Mutations at the interface of an antibody Fv and a fish Ig-like domain

A phenylalanine in a loop was the most distinctive residue of the site on the target, an Ig-like domain-containing protein from Otophysi. Both chains of the starting antibody Fv, VH and VL, met around its ring. All structures, and all judgements of whether a mutation strengthened, weakened or maintained binding, came from computation rather than measurement.

Target sequence: MKHLLRNLLSFTAVIICSGEESVEQPVRDVTRSEGTSVTLECTYETSSTQPNLFWYIQRSHDFPKYILRRNKYSAGDNGTEFHERMSSAVQSTSVPLSIQKLSVRDSAVYYCALSS

Starting Fv: VH: DVQLQESGPSLVKPSQTLSLTCSVTGDSIIGGVWSWIRKFPGNRLEYMGYVFIGSSKYYNPSLKSRISITRDTSKNQYYLDLNSVTTEDTATYYCANGELGYWGQGTLVTVSA VL: DIVLTQSPATLSVTPGNSVSLSCRASQSVDTDLHWYQQKSHESPRLLIKFASTRASGIPSRFSGSGSGTDFTLSINSVETEDFGMYFCQQDRGLNATFGGGTKLEIK

This is the structural model for those sequences.
């Protein structure tokens, strides 16, 4: 009974902009039901014409792991945590990460970073 | 392609601080997990720790009072400081990134009086 | 700490034969188990990630299997360049750890 009522998945996004080494930015908590979808927002500002945007995942009591890198002019590349249920593309001021068909393993802290 | 290169002294005296630099080319260290690993005589590998974006760090508990891993993103370098070394710290030191798919060449550091 | 136990410590094989190397974890690491090769005087090379996925550029004679606590690296038709040390590594827990290694040597 109890575990059937606890299908809520928690997500925390930490956004790191270029030139920032601190995680002093507000932490955003997101809760979603298993089987639904989520879009994690990341906005950025850069003078670079070819920014690289990164997403990482860190599960509870685990090492941070690479999901993907995107830029405006190429497909970027995918890390080992990337799967077909994920998508992300660089937009003019953002690089959202969308995850479909959420499962328990998707519950984690997510990091977005900019490199110029 | 990403390339990593360790640099630093090959000989350190006991009780001193071992300081190594990893120079990274082919990618920025702003993103990613940047690790130090060492191999002892007899082929035992030990994961020492990493530095990551933000304040996220990890140090192996066996080293936590002696180890510091830092980075300088303007130089695209990250560093290992291991304090109060003994002869048991003699090892080949590697820097490596990400899922440990890119490794430096390794540098042998001998701790000897 | 999660302890990884590799067996055998040394494995002697004639080139052309197939071998299997074992890695056992003291507690479940799910599929967060990776395999590395280290030849004499070289840096470690990632072979298999996440128990079963070959890293880029790794020949198909290398394969991995397992989940939880029991993992296997298989080398089909060992070639002379395959001799050296093989390590498993986990990054599921707070402390990433390596196994003690298996030395693959010519019989």
């Amino acid at each position: 009974m109890k575990h059937l009522l606890r299908n809520l998945l928690s997500f925390t996004a930490v956004i790191i902009c270029s030139g920032e080494e601190s995680v002093e930015q507000p932490v955003r908590d997101v809760t979603r039901s298993e089987g639904t979808s989520v879009t994690l927002e990341c906005t950025y500002e850069t003078s670079s014409t070819q920014p690289n945007l990164f997403w990482y995942i860190q599960r509870s009591h685990d090492f941070p792991k690479y999901i993907l890198r995107r830029n405006k002019y190429s497909a970027g590349d995918n890390g080992t945590e990337f799967h077909e249920r994920m998508s992300s593309a660089v937009q003019s001021t953002s690089v959202p990460l969308s995850i479909q068909k959420l499962s328990v393993r998707d519950s984690a802290v997510y990091y977005c970073a900019l490199s110029s | 392609d990403v390339q990593l290169q360790e640099s630093g002294p090959s000989l350190v005296k006991p009780s001193q601080t071992l300081s190594l630099t990893c120079s990274v080319t082919g990618d920025s260290i702003i993103g990613g997990v940047w690790s130090w690993i060492r191999k002892f005589p007899g082929n035992r590998l030990e994961y020492m720790g990493y530095v990551f974006i933000g304040s996220s760090k990890y140090y192996n508990p066996s080293l936590k009072s002696r180890i510091s891993i830092t980075r300088d993103t303007s130089k695209n370098q990250y560093y290992l400081d291991l304090n109060s070394v003994t002869t048991e710290d003699t090892a080949t030191y590697y820097c490596a990134n990400g899922e440990l798919g890119y490794w430096g060449q390794g540098t042998l550091v001998t701790v000897s009086a | 700490d999660i302890v990884l136990t590799q067996s055998p410590a040394t494995l002697s094989v004639t080139p052309g034969n197939s071998v299997s190397l074992s890695c056992r974890a003291s507690q479940s690491v799910d599929t967060d188990l990776h395999w590395y090769q280290q030849k004499s005087h070289e840096s470690p090379r990632l072979l298999i990630k996440f128990a079963s996925t070959r890293a880029s550029g790794i020949p198909s004679r290398f394969s991995g299997s397992g989940s939880g606590t029991d993992f296997t690296l298989s080398i089909n038709s060992v070639e002379t360049e395959d001799f050296g040390m093989y390590f498993c590594q986990q990054d599921r827990g707070l402390n990433a750890t390596f196994g003690g290694g298996t030395k693959l040597e010519i019989k």

Residues are numbered sequentially along each chain, not by an antibody scheme. The phenylalanine, Phe63, lay among His61, Asp62, Pro64 and Lys65, while the target's strands presented Tyr56 and Tyr111 to VH. Each design was made from the best one so far, termed the baseline, and compared with it.

The first design had serine in place of VH Ile30, leucine in place of VH Gly32 and threonine in place of VL Leu94. Ile30 had grazed target Leu114, the Gly32 backbone had hydrogen-bonded to target Tyr56, and Leu94 had rested against target His61. Predicted binding was reduced. No reliable bound arrangement emerged, and the loss could not be assigned to any one mutation.

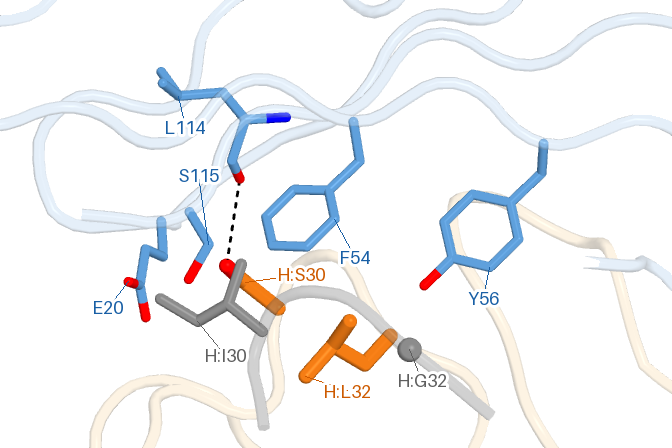
Serine in place of VH Ile30 and leucine in place of VH Gly32 near target Tyr56 and Leu114, with old side chains gray, new ones orange and target residues blue. Throughout, dashed lines are the polar contacts of just the one model drawn; the discussion ignores those that don't recur across predictions.

The second design combined valine in place of VH Gly31, leucine in place of VH Phe52 and tryptophan in place of VL Phe50. On the target, Gly31 had scarcely reached Tyr56, Phe52 had lain against Tyr56, Pro64 and Tyr111, and Phe50 had covered Thr80. This design came out behind in the prediction and could not be placed with confidence. Loss of the Phe52 ring was a plausible cause, though not isolated here.

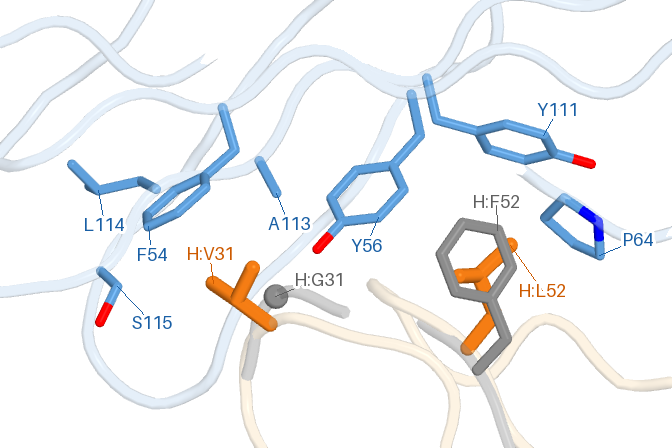
Leucine in place of VH Phe52 and valine in place of VH Gly31, with target Tyr56, Pro64 and Tyr111.

Next, VH received isoleucine in place of Gly31 and phenylalanine in place of both Gly54 and Ser56. The old residues had only brushed the target: Gly31 at Tyr56, Gly54 at Ile16, Glu21 and Val23, and Ser56 at Gln58 and Tyr111. The modelled interface improved, and this design became the baseline. Ile31 settled against target Phe54, Tyr56, Ala113 and Ser115. VH Phe54 reached target Ile16, Cys17, Ser18 and Gln25, while VH Phe56 met target Ile16 and Tyr111. Together, the larger side chains probably buried surface that had been loosely covered.

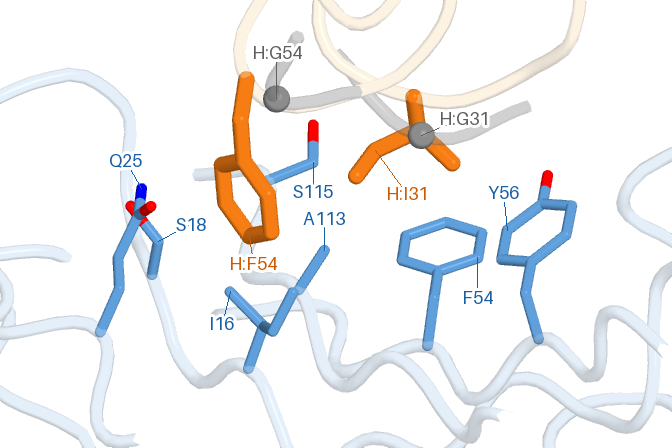
Phenylalanine in place of VH Gly54 and isoleucine in place of VH Gly31, with target Ile16, Gln25, Phe54 and Tyr56.

In CDR-L3, isoleucine was put in place of VL Asp91, which had contacted target Phe63 and formed a salt bridge with target Lys65. The design was predicted to bind better, and the mutation was kept. Ile91 packed against both residues and made a backbone hydrogen bond to Lys65. Elsewhere, VH Val33 gained contact with target Phe63 as VH Tyr58 lost it, and VL Leu94 reached target Asp62. A nonpolar neighbour for the Phe63 ring was apparently worth more than the charge pair.

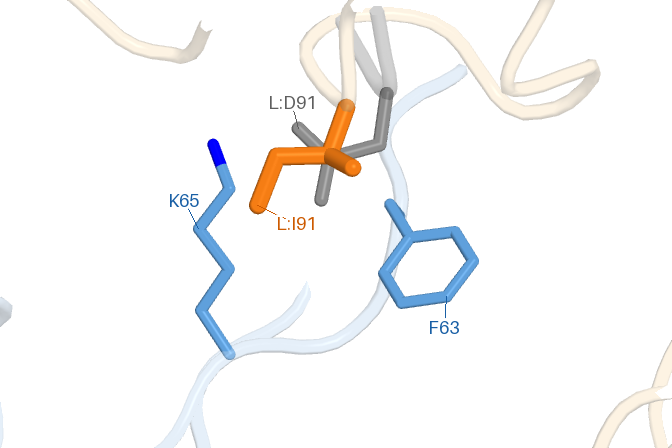
Isoleucine in place of VL Asp91, with target Phe63 and Lys65.

Serine in place of VH Ile30, a residue in marginal contact with target Leu114, was then tried alone. Predicted binding was improved, and the serine joined the baseline. It merely skimmed target Ser115, so the contacts did not explain the gain.

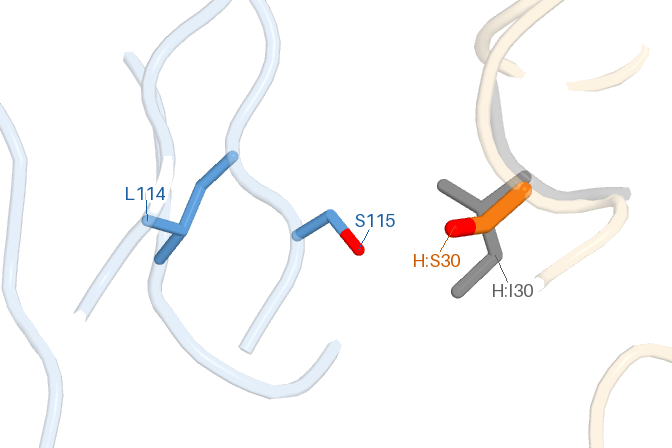
Serine in place of VH Ile30, with target Leu114 and Ser115.

The sixth design altered CDR-H2, with lysine in place of VH Tyr50, phenylalanine in place of VH Ile53 and histidine in place of VH Tyr58. Tyr50 had hydrogen-bonded to target Gln58 and leaned on Phe63 and Pro64, Ile53 had touched target Tyr111 and Ala113, and Tyr58 had no persistent partner. The design fell far behind in the prediction, without a dependable docking geometry. A charge beside the nonpolar loop residues may have contributed.

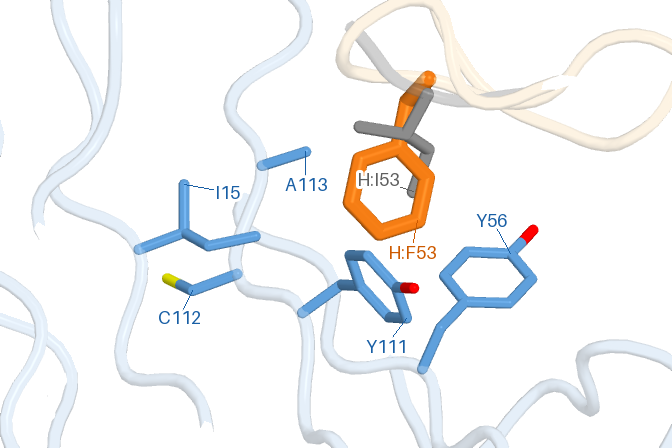
Phenylalanine in place of VH Ile53, laid onto the baseline pose, with target Tyr56, Tyr111 and Ala113.

Another design joined phenylalanine in place of VH Ile53 with isoleucine in place of VH Val33 and threonine in place of VL Leu94. Their target partners had been Tyr111 and Ala113 for Ile53, Phe63 and Pro64 for Val33, and His61 and Asp62 for Leu94. The modelled interface deteriorated sharply. Phe53 added target Ile16 and Tyr56, but Ile33 exchanged Phe63 for Tyr56, and Thr94 lost Asp62 while keeping its packing and backbone hydrogen bond with His61. VH Phe54 also left target Ile15, and VL Ile91 lost its hydrogen bond. Extra bulk in VH may have displaced neighbouring contacts.

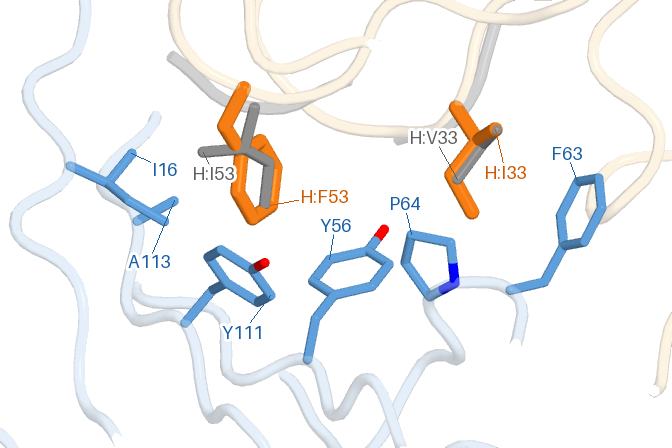
Phenylalanine in place of VH Ile53 and isoleucine in place of VH Val33, with target Tyr56, Phe63, Pro64 and Tyr111.

Lysine in place of VH Tyr50 was examined by itself, replacing the partner of target Gln58, Phe63 and Pro64. The design was predicted to bind far worse, and its position on the target was uncertain. A flexible, charged side chain presumably could not reproduce tyrosine's combination of a flat packing face and a well-placed hydroxyl.

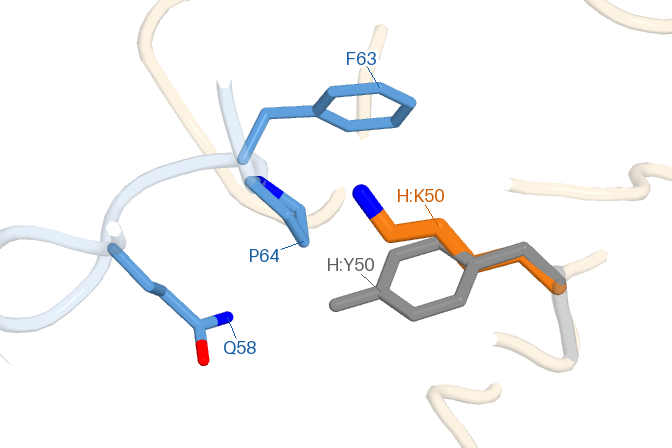
Lysine in place of VH Tyr50, laid onto the baseline pose, with target Gln58, Phe63 and Pro64.

The ninth design carried only leucine in place of VH Phe52, whose ring had sat among target Tyr56, Pro64 and Tyr111. Predicted binding was greatly reduced, and no convincing complex was obtained. Since leucine is also hydrophobic, the ring's size and flatness seemed to matter.

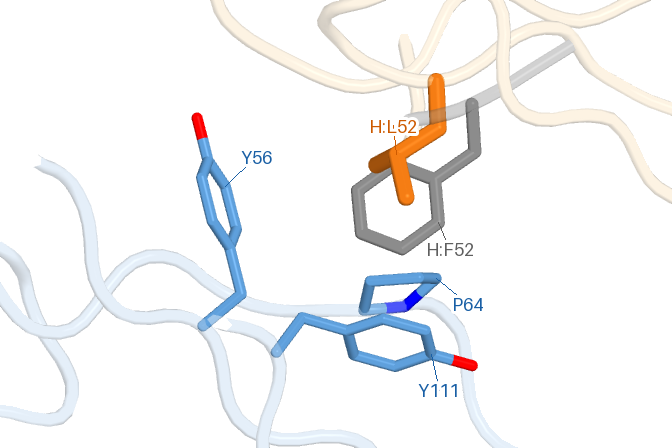
Leucine in place of VH Phe52, with target Tyr56, Pro64 and Tyr111.

Methionine in place of VH Phe52 offered the same target residues a more flexible side chain. It came out far behind in the prediction, again with no trustworthy placement. Both replacements pointed to a preference for an aromatic ring, which generally packs well against tyrosine and proline.

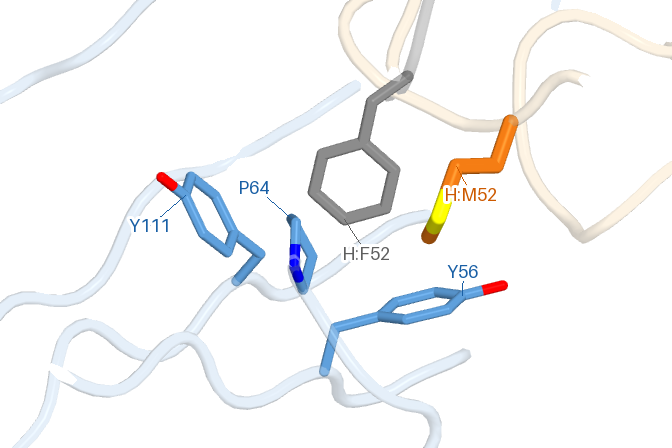
Methionine in place of VH Phe52, with target Tyr56, Pro64 and Tyr111.

In CDR-H1, isoleucine was introduced in place of VH Gly32, by then only in light contact with target Tyr56. Predicted binding dropped steeply, and the bound geometry was unresolved. The loop may have lacked room for a large side chain or needed glycine's backbone freedom, either of which would also fit the earlier design containing Leu32.

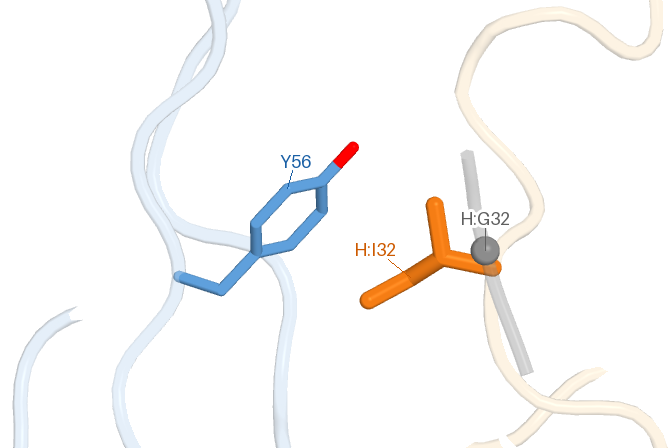
Isoleucine in place of VH Gly32, with target Tyr56.

At the adjacent position, leucine was put in place of VH Val33, which had nestled against target Phe63 and Pro64. The modelled interface deteriorated markedly. Leu33 kept both partners, but VH Phe54 lost target Ile15, as it had in the design containing Ile33. One additional carbon may have shifted VH on the target, although the contacts changed too little to explain so large an effect.

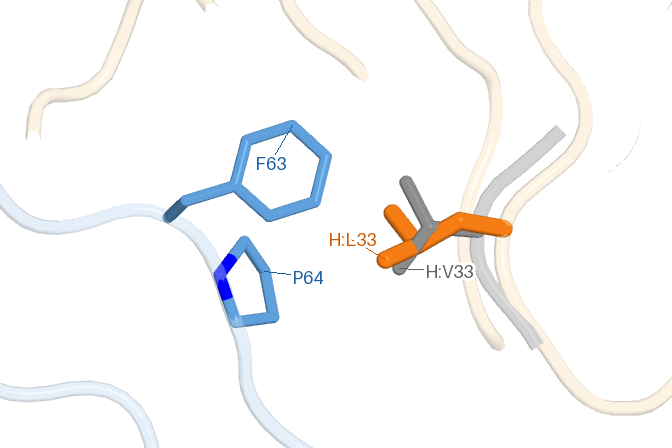
Leucine in place of VH Val33, with target Phe63 and Pro64.

The thirteenth design had phenylalanine in place of VH Ile53, glycine in place of VH Phe54 and serine in place of VL Arg92. Ile53 had contacted target Tyr111 and Ala113, and Phe54 had covered target Ile15, Gln25 and Ala113. Arg92, though near the like charge of target Arg105, had made a salt bridge to Asp62 and a backbone hydrogen bond with Phe63. This combination was predicted to bind much worse. Phe53 retained the old partners, Gly54 made no lasting contact, and Ser92 kept only the backbone bond, while VL Asp32 gained packing against target Lys65. The missing ring and salt bridge could both have contributed.

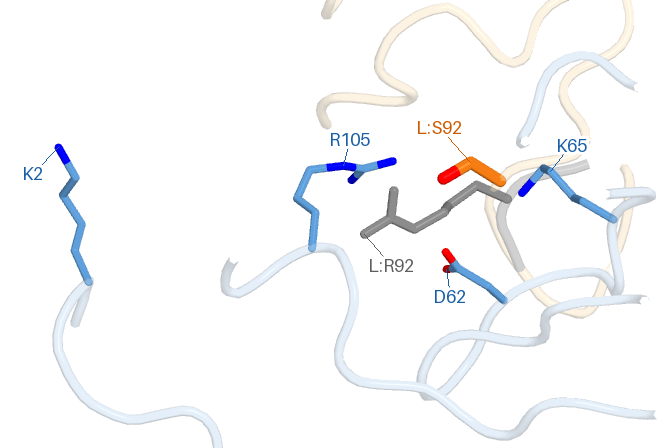
Serine in place of VL Arg92, with target Asp62, Lys65 and Arg105.

Tyrosine in place of VL Arg92 was tested singly, at the position that had engaged target Asp62 and Phe63. Predicted binding was reduced. Tyr92 made only glancing contact with target His61, Asp62 and Phe63. Losing the salt bridge and backbone bond probably outweighed any relief of repulsion from target Arg105.

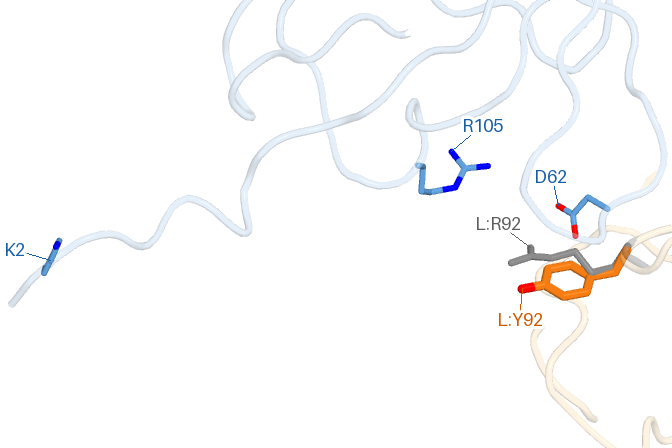
Tyrosine in place of VL Arg92, with target Lys2, Asp62 and Arg105.

Serine was also put in place of VL Gly93, which had lain at the fringe of target His61, Asp62 and Phe63. Predicted binding was essentially unchanged, and the baseline was retained. Ser93 was equally peripheral, and the backbone bond between VL Arg92 and target Phe63 disappeared without evident cost.

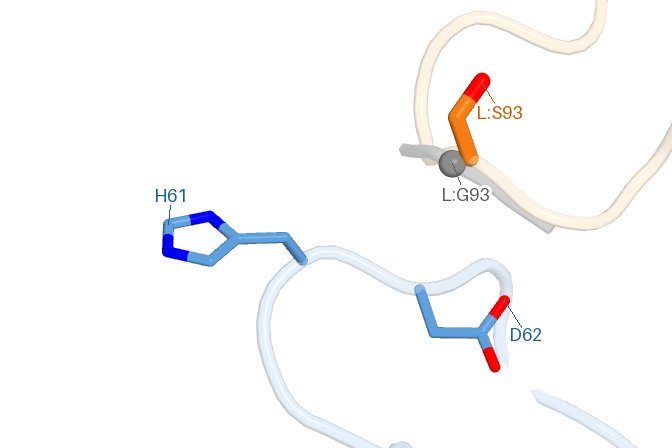
Serine in place of VL Gly93, with target His61 and Asp62.

The best design overall was therefore the fifth, carrying VH Ser30, Ile31, Phe54 and Phe56 together with VL Ile91. It was predicted to bind far better than the starting Fv, with moderate confidence in its modelled interface.

Best design: VH: DVQLQESGPSLVKPSQTLSLTCSVTGDSISIGVWSWIRKFPGNRLEYMGYVFIFSFKYYNPSLKSRISITRDTSKNQYYLDLNSVTTEDTATYYCANGELGYWGQGTLVTVSA VL: DIVLTQSPATLSVTPGNSVSLSCRASQSVDTDLHWYQQKSHESPRLLIKFASTRASGIPSRFSGSGSGTDFTLSINSVETEDFGMYFCQQIRGLNATFGGGTKLEIK

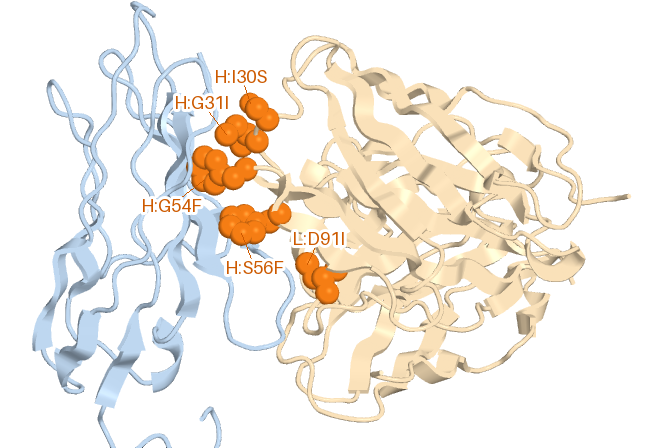
The whole final complex, with the target pale blue, the Fv pale orange and side chains that differ from the start as orange spheres.

The predictions favoured a closely fitted, largely nonpolar cover over target Phe63, Pro64, Tyr56 and Tyr111. At its centre were tyrosine at VH 50, which also hydrogen-bonded to target Gln58, phenylalanine at VH 52, compact valine at VH 33 and isoleucine at VL 91. Isoleucine at VH 31 and phenylalanines at VH 54 and 56, favoured as a group, extended this cover across the strands beside VH Ile53, while serine was preferred to isoleucine at the peripheral VH 30. VL supplied the complementary charges, with Asp30, Asp32 and Arg92 pairing with target Arg105, Lys65 and Asp62, respectively, and its Leu94 rested on target His61.

The predictions disfavoured removing the aromatic ring at VH 50 or 52, adding bulk at VH 32 or 33, and giving up the arginine at VL 92. Phenylalanine at VH 53 and threonine at VL 94 appeared only in designs that came out behind, but neither was tested alone.